What a nanobody loop needs to hold a thioredoxin-like surface

The target is a thioredoxin family protein from Bacteroidota, and the binder is a nanobody.

Target sequence: MAVSNVNDSEFNKALKTHDDVIVKYYADWCGACRLYAPIFKRLSEDKRFKKVKFLEVNIDHCPRAKGKVKIDFIPFVATFKNGELLDAMPTTQQTKTVIMLEELVRYDALIEHNYR
Starting nanobody: QVQLVESGGGSVQAGGSLRLSCAASGYIDSILAVGWFRQAPGKEREGVAALIIKHGITYYADSVKGRFTVSLDNAKNTVYLQMNSLKPEDTALYYCAAKLSSSGDAELPKYYDYWGQGTQVTVSA

Predicted structure:
């Protein structure tokens, strides 16, 4: 299973043990979240993002994980590089999510190249 | 139970400017975002700009970035769309819309609950 449903403890552990993490924040009452879920799942199975840990967090049950970001609308997506927030936005769109994932996987390569 | 009234549309030459207004009334305290949308003949309604009220965050379509600016006047309960450097492809019926739900994004029309009747913008070459 490519997408991990996590509580606050598992969320914190995932940030400590994985370099590249993407998180979908959702709630059970959220209809747009149900439509977005298969998009997020499909991306978790994409070979381009094989190194990325895909998490989903229920905002009604995970106050600490929710507190890492400022959420106005859900589904809300955030990326973490080496435990630090890299990018965050509300989105229901595959194209926006792909841009975030591409930035996440290329971050170290871009920084290393620019500072060599 | 939210009413939105657009104004400020009209005809302008390419390179010109217009400012659209969206006056909101009714249960306006429940509004989470105001979006500007446009629809040209034969095309689908598309997002132009949005303002997320709580944090003041703005979003723009790539085609209008750097030319259009959305802003809010809280005292007048009015959202503005300043449109500079207008092009013929900006010709459309412009709508403002209010989003009252935290479900969905601020870019797609289907996530907006209340709509104005629209104001026409025509940009001639």
């Amino acid at each position: 299973m490519a997408v991990s449903n996590v509580n606050d403890s598992e969320f914190n552990k995932a940030l400590k043990t994985h370099d590249d993490v993407i998180v979908k924040y959702y709630a059970d009452w959220c209809g747009a979240c149900r439509l977005y879920a298969p998009i997020f799942k499909r991306l978790s199975e994409d070979k381009r993002f094989k190194k990325v840990k895909f998490l989903e967090v229920n905002i009604d049950h995970c106050p600490r994980a929710k507190g890492k970001v400022k959420i106005d609308f859900i589904p809300f997506v955030a990326t973490f590089k080496n435990g630090e927030l890299l990018d965050a936005m509300p989105t229901t769109q595959q194209t926006k999510t792909v841009i975030m994932l591409e930035e996440l996987v290329r971050y170290d390569a871009l920084i290393e190249h620019n500072y060599r | 139970q939210v009413q939105l009234v657009e104004s400020g549309g009209g005809s302008v030459q390419a390179g010109g400017s217009l400012r659209l207004s969206c006056a909101a009334s009714g249960y306006i305290d429940s509004i989470l975002a105001v979006g500007w949308f446009r629809q040209a003949p034969g095309k689908e309604r598309e997002g132009v700009a949005a303002l997320i009220i709580k944090h003041g965050i703005t979003y723009y379509a790539d085609s209008v970035k750097g030319r259009f600016t959305v802003s809010l006047d809280n005292a007048k309960n009015t959202v503005y769309l300043q449109m500079n450097s207008l092009k013929p492809e900006d010709t459309a019926l412009y709508y403002c819309a209010a989003k009252l739900s935290s479900s969905g994004d601020a870019e797609l029309p289907k996530y907006y609950d209340y709509w104005g009747q629209g104001t026409q913008v025509t940009v001639s070459a």

Every structure and effect described here is computed, each effect by comparing modelled interfaces, and none is measured. Residues are numbered sequentially along each chain, and "the parent sequence" always means the best design so far.

Suppose the nanobody takes I57L, S102P and Y111L together. Is it predicted to bind better or worse than the parent sequence? In the parent, I57 in CDR2 grazes the target's D72. In CDR3, S102 rests on F73 and pairs backbone to backbone with I74, while Y111 sits against A32 and T92. The prediction is worse, by a wide margin. The model can't place the variant reliably, so there are no new contacts to read. Proline is stiff and may disturb the backbone pairing at 102, but the three changes can't be separated.

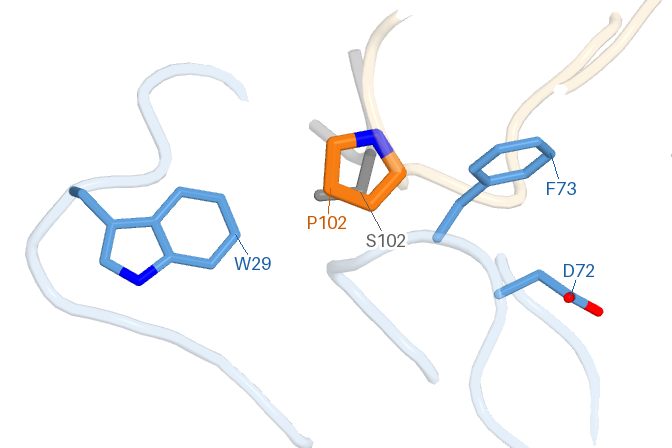
Close-up of S102P laid onto the earlier design's pose, near target residues W29, D72 and F73, with the old side chain gray, the new one orange and the target blue. The close-ups each come from a single predicted structure, whose polar contacts are dashed; the discussion ignores those that don't recur across predictions.

What happens to binding with D105E alone? D105, in CDR3, touches the target's T92 and hydrogen-bonds to both its side chain and its backbone. Binding is predicted to go up, and E105 joins the parent sequence. The new side chain keeps both bonds to T92, adds one to Q93, and reaches P90 and T91. Glutamate carries the same charge on a longer arm, which probably explains the wider reach. Nearby, the binder's S102 now touches W29.

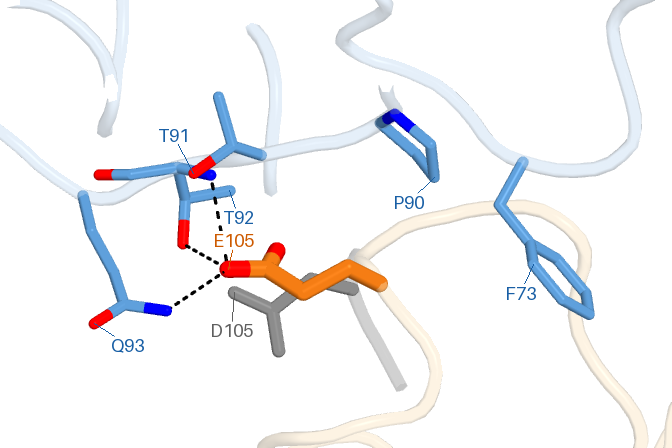
Close-up of D105E with target residues F73, P90, T91, T92 and Q93.

How does I52E, on its own, alter the way the binder recognises the target? I52 is a greasy CDR2 residue lying against the target's D72 and F73. Recognition is predicted to worsen greatly, and the model finds no dependable placement. The likely reason is charge: glutamate brings a negative group toward D72, which is also negative, and offers little to the aromatic F73.

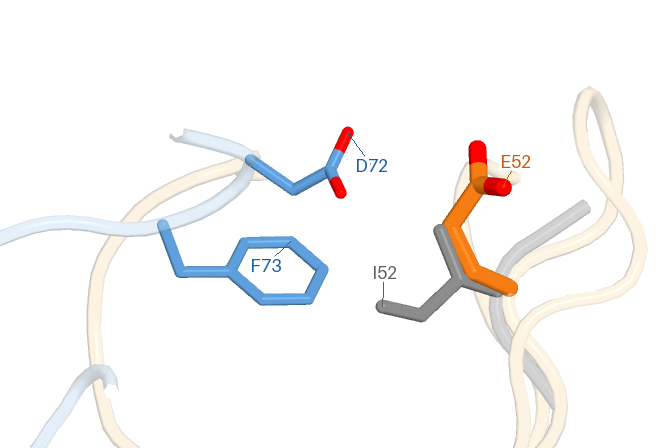
Close-up of I52E laid onto the earlier design's pose, with target residues D72 and F73.

If I52V, S102N and G104N were the only differences from the parent sequence, would binding stay the same? I52 covers the target's D72 and F73, S102 touches W29, and both S102 and G104 pair through their backbones with I74. No, the model predicts a large decrease, again without a trustworthy pose. G104 has no side chain, so asparagine may crowd a tight spot there, though the round doesn't isolate that change.

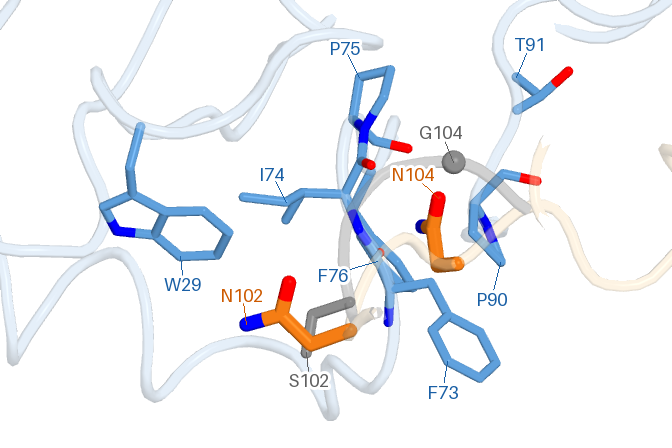
Close-up of G104N and S102N laid onto the earlier design's pose, with target residues W29, F73, I74, P75, F76, P90 and T91.

Is the variant with I57Y, S101A and S102N predicted to be the better binder? I57 and S101 only skim the target, at D72 and F73 respectively, while S102 has its W29 contact and its backbone pairing with I74. No, it is predicted to be much worse, and its position on the target is unresolved. The parent's contacts don't explain so large a drop.

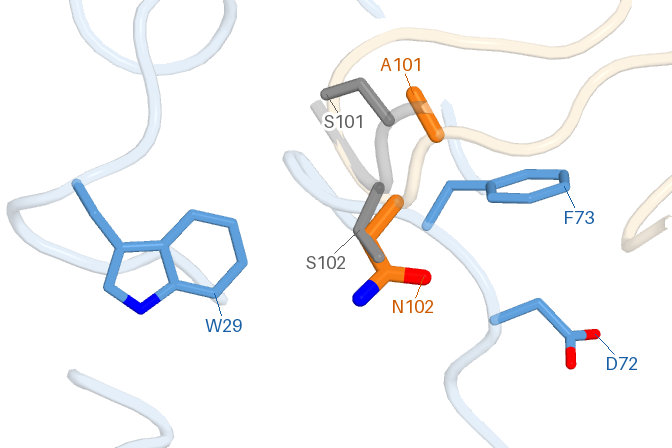
Close-up of S102N and S101A with target residues W29, D72 and F73.

Four CDR3 changes come next: S101G, S103T, L108F and Y111K. Is the result predicted to bind better or worse than the parent sequence? S101 brushes F73. S103 touches C30 and hydrogen-bonds to the backbone of G31 and A32. L108 rests on Q93, and Y111 on A32 and T92. The prediction is worse, by a lot, with no reliable pose. Y111K trades an aromatic ring for a flexible charged chain, which may cost contact with A32 and T92, but any of the four could be involved.

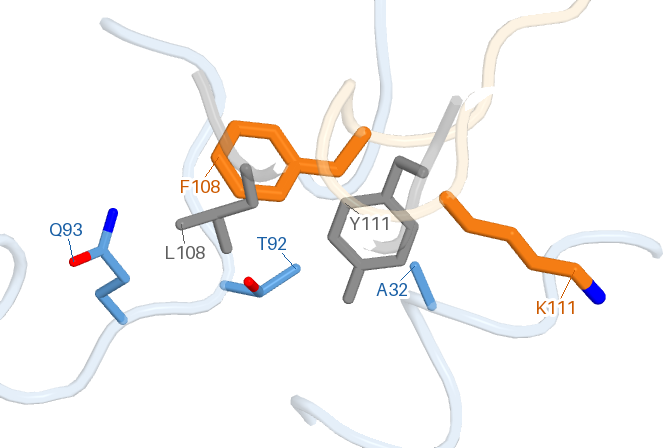
Close-up of L108F and Y111K laid onto the earlier design's pose, with target residues A32, T92 and Q93.

What happens to binding with K99M, L100K, E105D and L108K? K99 lies on the target's F73, L100 has no lasting contact, E105 holds the P90 to Q93 stretch, and L108 touches Q93. Binding is predicted to fall sharply, and the pose is lost. Two of the changes swap greasy leucines for charged lysines, which may unsettle the loop. That is a guess, since the four arrive together.

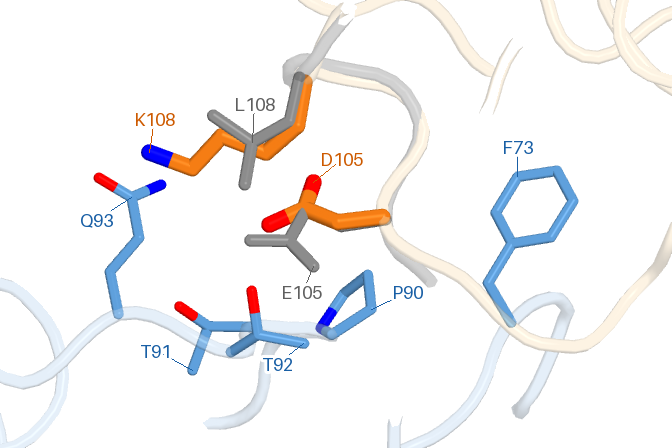
Close-up of E105D and L108K laid onto the earlier design's pose, with target residues F73, P90, T91, T92 and Q93.

How do H55R, S102H and S103T together alter recognition of the target? H55, in CDR2, touches K70 and hydrogen-bonds to D72. S102 has W29 and I74, and S103 has C30 and the backbone of G31 and A32. Recognition is predicted to be essentially unchanged, so the parent sequence stays. R55 forms a salt bridge with D72 but sits near the like-charged K70. H102 keeps its earlier contacts and adds a bond to D72's backbone, while T103 keeps only a contact with A32. These gains and losses may roughly cancel.

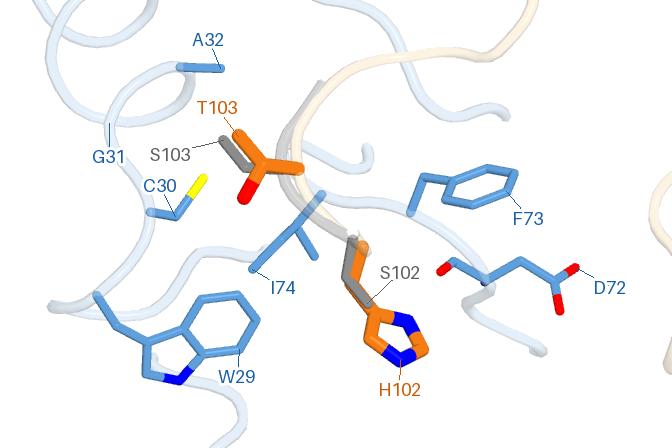
Close-up of S103T and S102H with target residues W29, C30, G31, A32, D72, F73 and I74.

If I52S, S102A and A106P were the only differences, would binding remain the same? I52 covers D72 and F73, S102 touches W29 and pairs with I74, and A106 sits on F73. No, a large increase is predicted, and all three changes are carried forward. S52 still touches D72 and F73 and now hydrogen-bonds to D72. A102 keeps what serine had, and P106 reaches P90 as well as F73. The binder's I57 and Y59 gain contacts too, while L32 and L108 lose theirs. A small polar residue beside D72 plausibly helps, but the credit is shared.

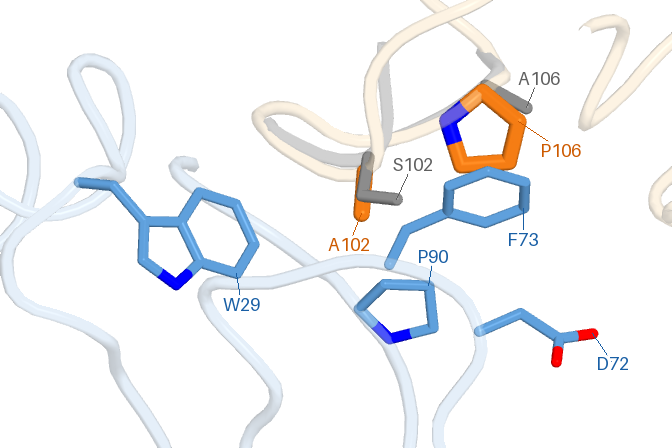
Close-up of S102A and A106P with target residues W29, D72, F73 and P90.

Is the variant carrying I57L, K99S, K110V and Y111R predicted to be the better binder? In the current parent sequence, I57 touches K70, K99 lies on F73, K110 just reaches L35, and Y111 sits on A32. No, it is predicted to be far worse, with no usable pose. K99S replaces a long side chain with a short one, which may give up cover over F73, though the round can't single it out.

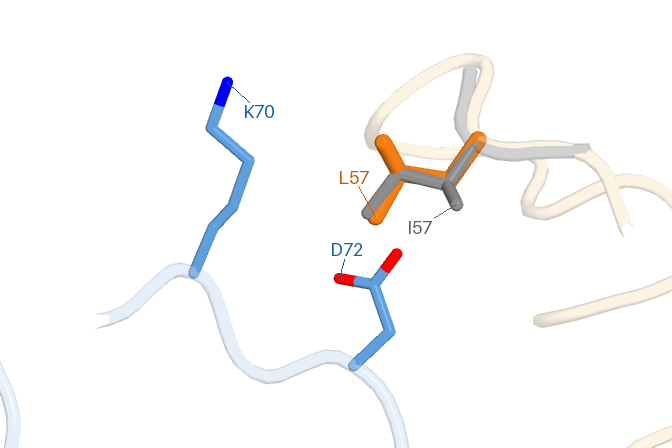
Close-up of I57L laid onto the earlier design's pose, with target residues K70 and D72.

Now take D29S, H55Y, S103D and E105D together. Is binding predicted to be better or worse than the parent's? D29, in CDR1, has no steady contact. H55 touches K70 and D72 and bonds to the latter, S103 touches C30 and bonds to the backbone of G31 and A32, and E105 holds P90 through Q93. The prediction is better, and all four changes enter the parent sequence. Y55 gives up the bond to D72 but spreads over K70, I71 and D72. D103 keeps S103's contacts, and D105 loses only the touch on P90. L32 regains F73, while I57 and Y59 each lose a contact. Tyrosine's broad ring may help at 55, but nothing here isolates it.

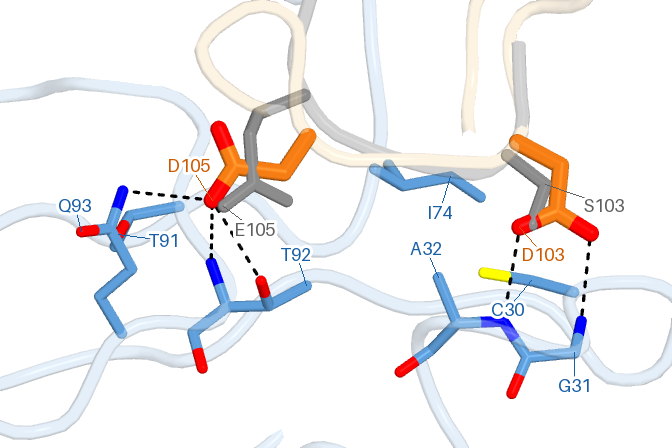
Close-up of E105D and S103D with target residues C30, G31, A32, I74, T91, T92 and Q93.

What happens to binding with S52N, G104P, D105S and E107Y? S52 bonds to D72, G104 pairs with I74's backbone, D105 bonds to T92 and Q93, and E107 bonds to Q93 and forms a salt bridge with K96. Binding is predicted to drop heavily, with no settled pose. E107Y removes the negative charge facing K96, a likely cost among several possible ones.

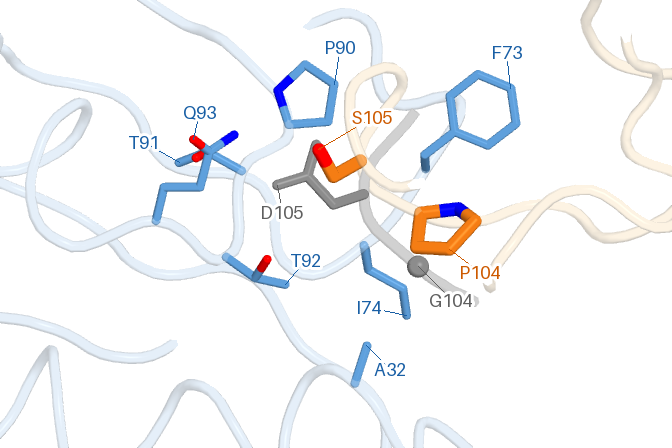
Close-up of D105S and G104P laid onto the earlier design's pose, with target residues A32, F73, I74, P90, T91, T92 and Q93.

How do S52V, Y55L, G104F and D105N alter recognition? S52 bonds to D72, Y55 covers K70, I71 and D72, G104 pairs with I74, and D105 bonds to T92 and Q93. Recognition is predicted to worsen greatly, and the pose can't be trusted. Phenylalanine is very bulky for a position held by glycine, so crowding is one plausible cause.

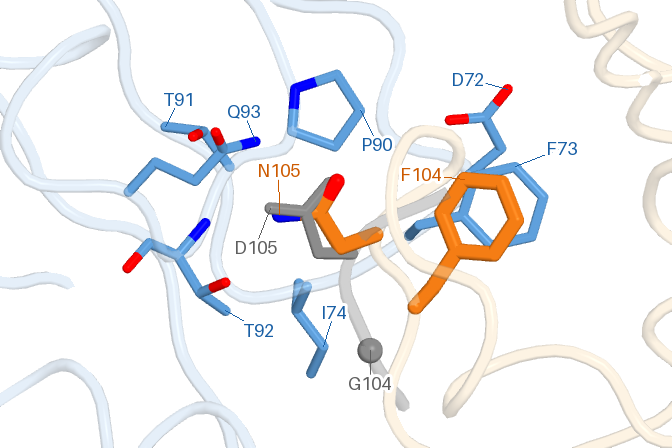
Close-up of D105N and G104F laid onto the earlier design's pose, with target residues D72, F73, I74, P90, T91, T92 and Q93.

If S52T, A102I and P106I were the only differences, would binding be the same? S52 bonds to D72, A102 touches W29 and pairs with I74, and P106 sits on F73 and P90. No, a large decrease is predicted, this time with a readable pose. T52 keeps the D72 bond, I102 keeps its pairing and touches more of the target, and I106 loses P90. That one lost contact hardly accounts for the size of the drop.

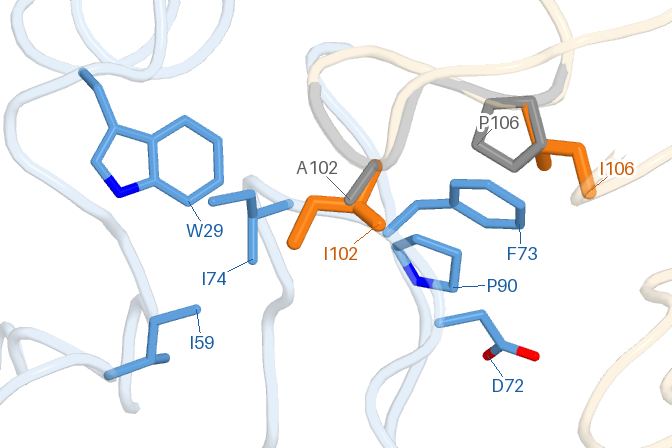
Close-up of A102I and P106I with target residues W29, I59, D72, F73, I74 and P90.

Is Y55V, alone, predicted to be the better binder? Y55 covers the target's K70, I71 and D72. No, it is predicted to be comparable, and the parent sequence keeps its tyrosine. V55 still touches K70 and D72 and loses only I71, so the smaller greasy side chain seems to be enough here.

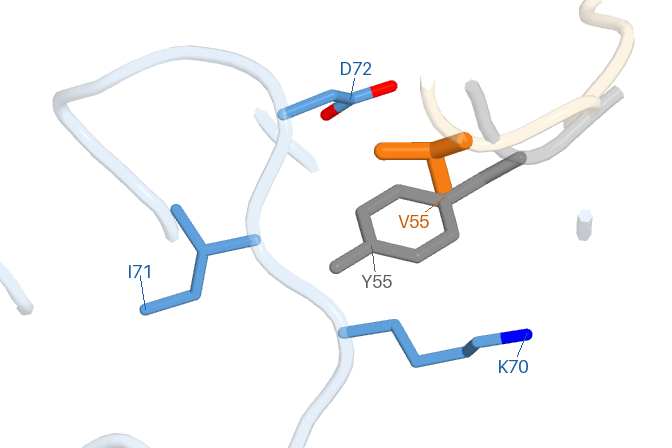
Close-up of Y55V with target residues K70, I71 and D72.

Y55H, A102S and P106A restore three residues of the starting nanobody. Is the result predicted to be better or worse than the parent sequence? Y55 covers K70, I71 and D72, A102 touches W29 and pairs with I74, and P106 sits on F73 and P90. Much worse, the model predicts. H55 loses I71, S102 swaps W29 for F73 while keeping its pairing, and A106 loses P90. Elsewhere, L32 leaves F73 and D105 drops its bond to Q93. The drop probably reflects this combined loss of contact, with no single change to blame.

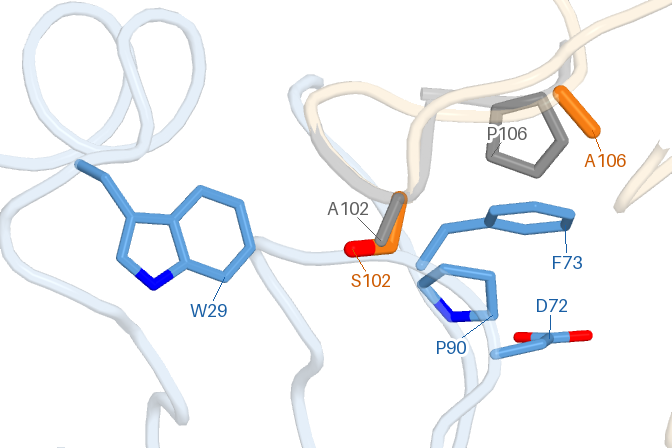
Close-up of A102S and P106A with target residues W29, D72, F73 and P90.

What happens to binding with L32E, K99F and E107L? L32, in CDR1, and K99 both lie on F73, while E107 bonds to Q93 and pairs with K96. Binding is predicted to go down steeply, with no dependable pose. E107L discards the charge that answers K96, and L32E puts a charge against the aromatic F73. Either could contribute.

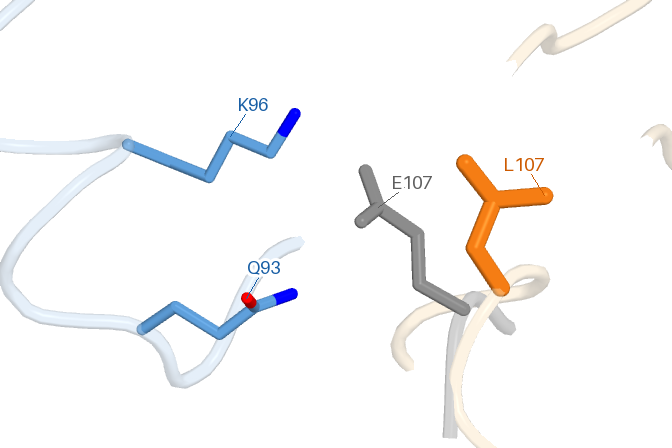
Close-up of E107L laid onto the earlier design's pose, with target residues Q93 and K96.

The best design overall is therefore the parent sequence that took in D29S, H55Y, S103D and E105D, on top of I52S, S102A and A106P. It is predicted to bind far better than the starting nanobody.

Final nanobody: QVQLVESGGGSVQAGGSLRLSCAASGYISSILAVGWFRQAPGKEREGVAALSIKYGITYYADSVKGRFTVSLDNAKNTVYLQMNSLKPEDTALYYCAAKLSADGDPELPKYYDYWGQGTQVTVSA

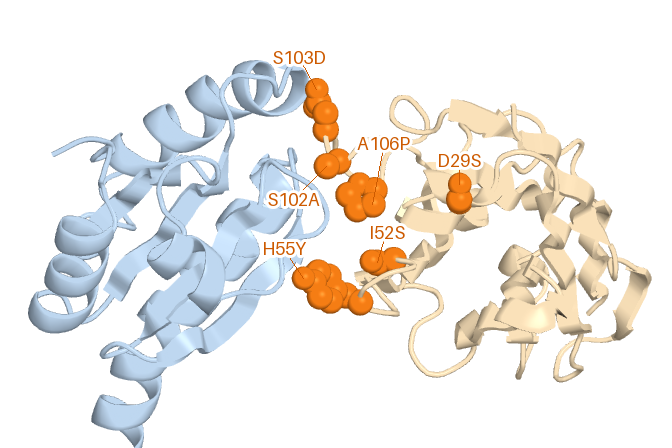
The whole final complex, with the target pale blue, the binder pale orange, and the side chains that differ from the start shown as orange spheres.

So what does this target seem to want? The predictions favor a nanobody whose CDR3 does most of the work, with F73 as the greasy centre of the target's surface. The binder's L32, A33, K99 and P106 all touch it. At 106, proline appears in the best design, and both rounds that replaced it are predicted to be much worse, though always alongside other changes.

Around that centre, polar and charged partners matter. Position 52 faces D72 and seems to favor a small polar serine, though that change arrived with others; glutamate is the one change there predicted to be harmful by itself. Position 105 favors an acid that can bond to T92 and Q93. Glutamate was predicted to beat aspartate when tested alone, yet aspartate sits in the best design, so either may serve. Aspartate at 103 suits the backbone of G31 and A32, and E107 answers K96.

Position 102 seems to favor a small residue, alanine, beside W29, although histidine was tolerated in one mixed round. Position 55 is forgiving: tyrosine and valine are predicted to be about equal. Glycine at 104 and tyrosine at 111 are best left alone, since every round that changed them is predicted to be far worse, though never with that change by itself. Above all, the predictions favor keeping negative charge at position 52 away from D72, and being wary of removing the one that meets K96.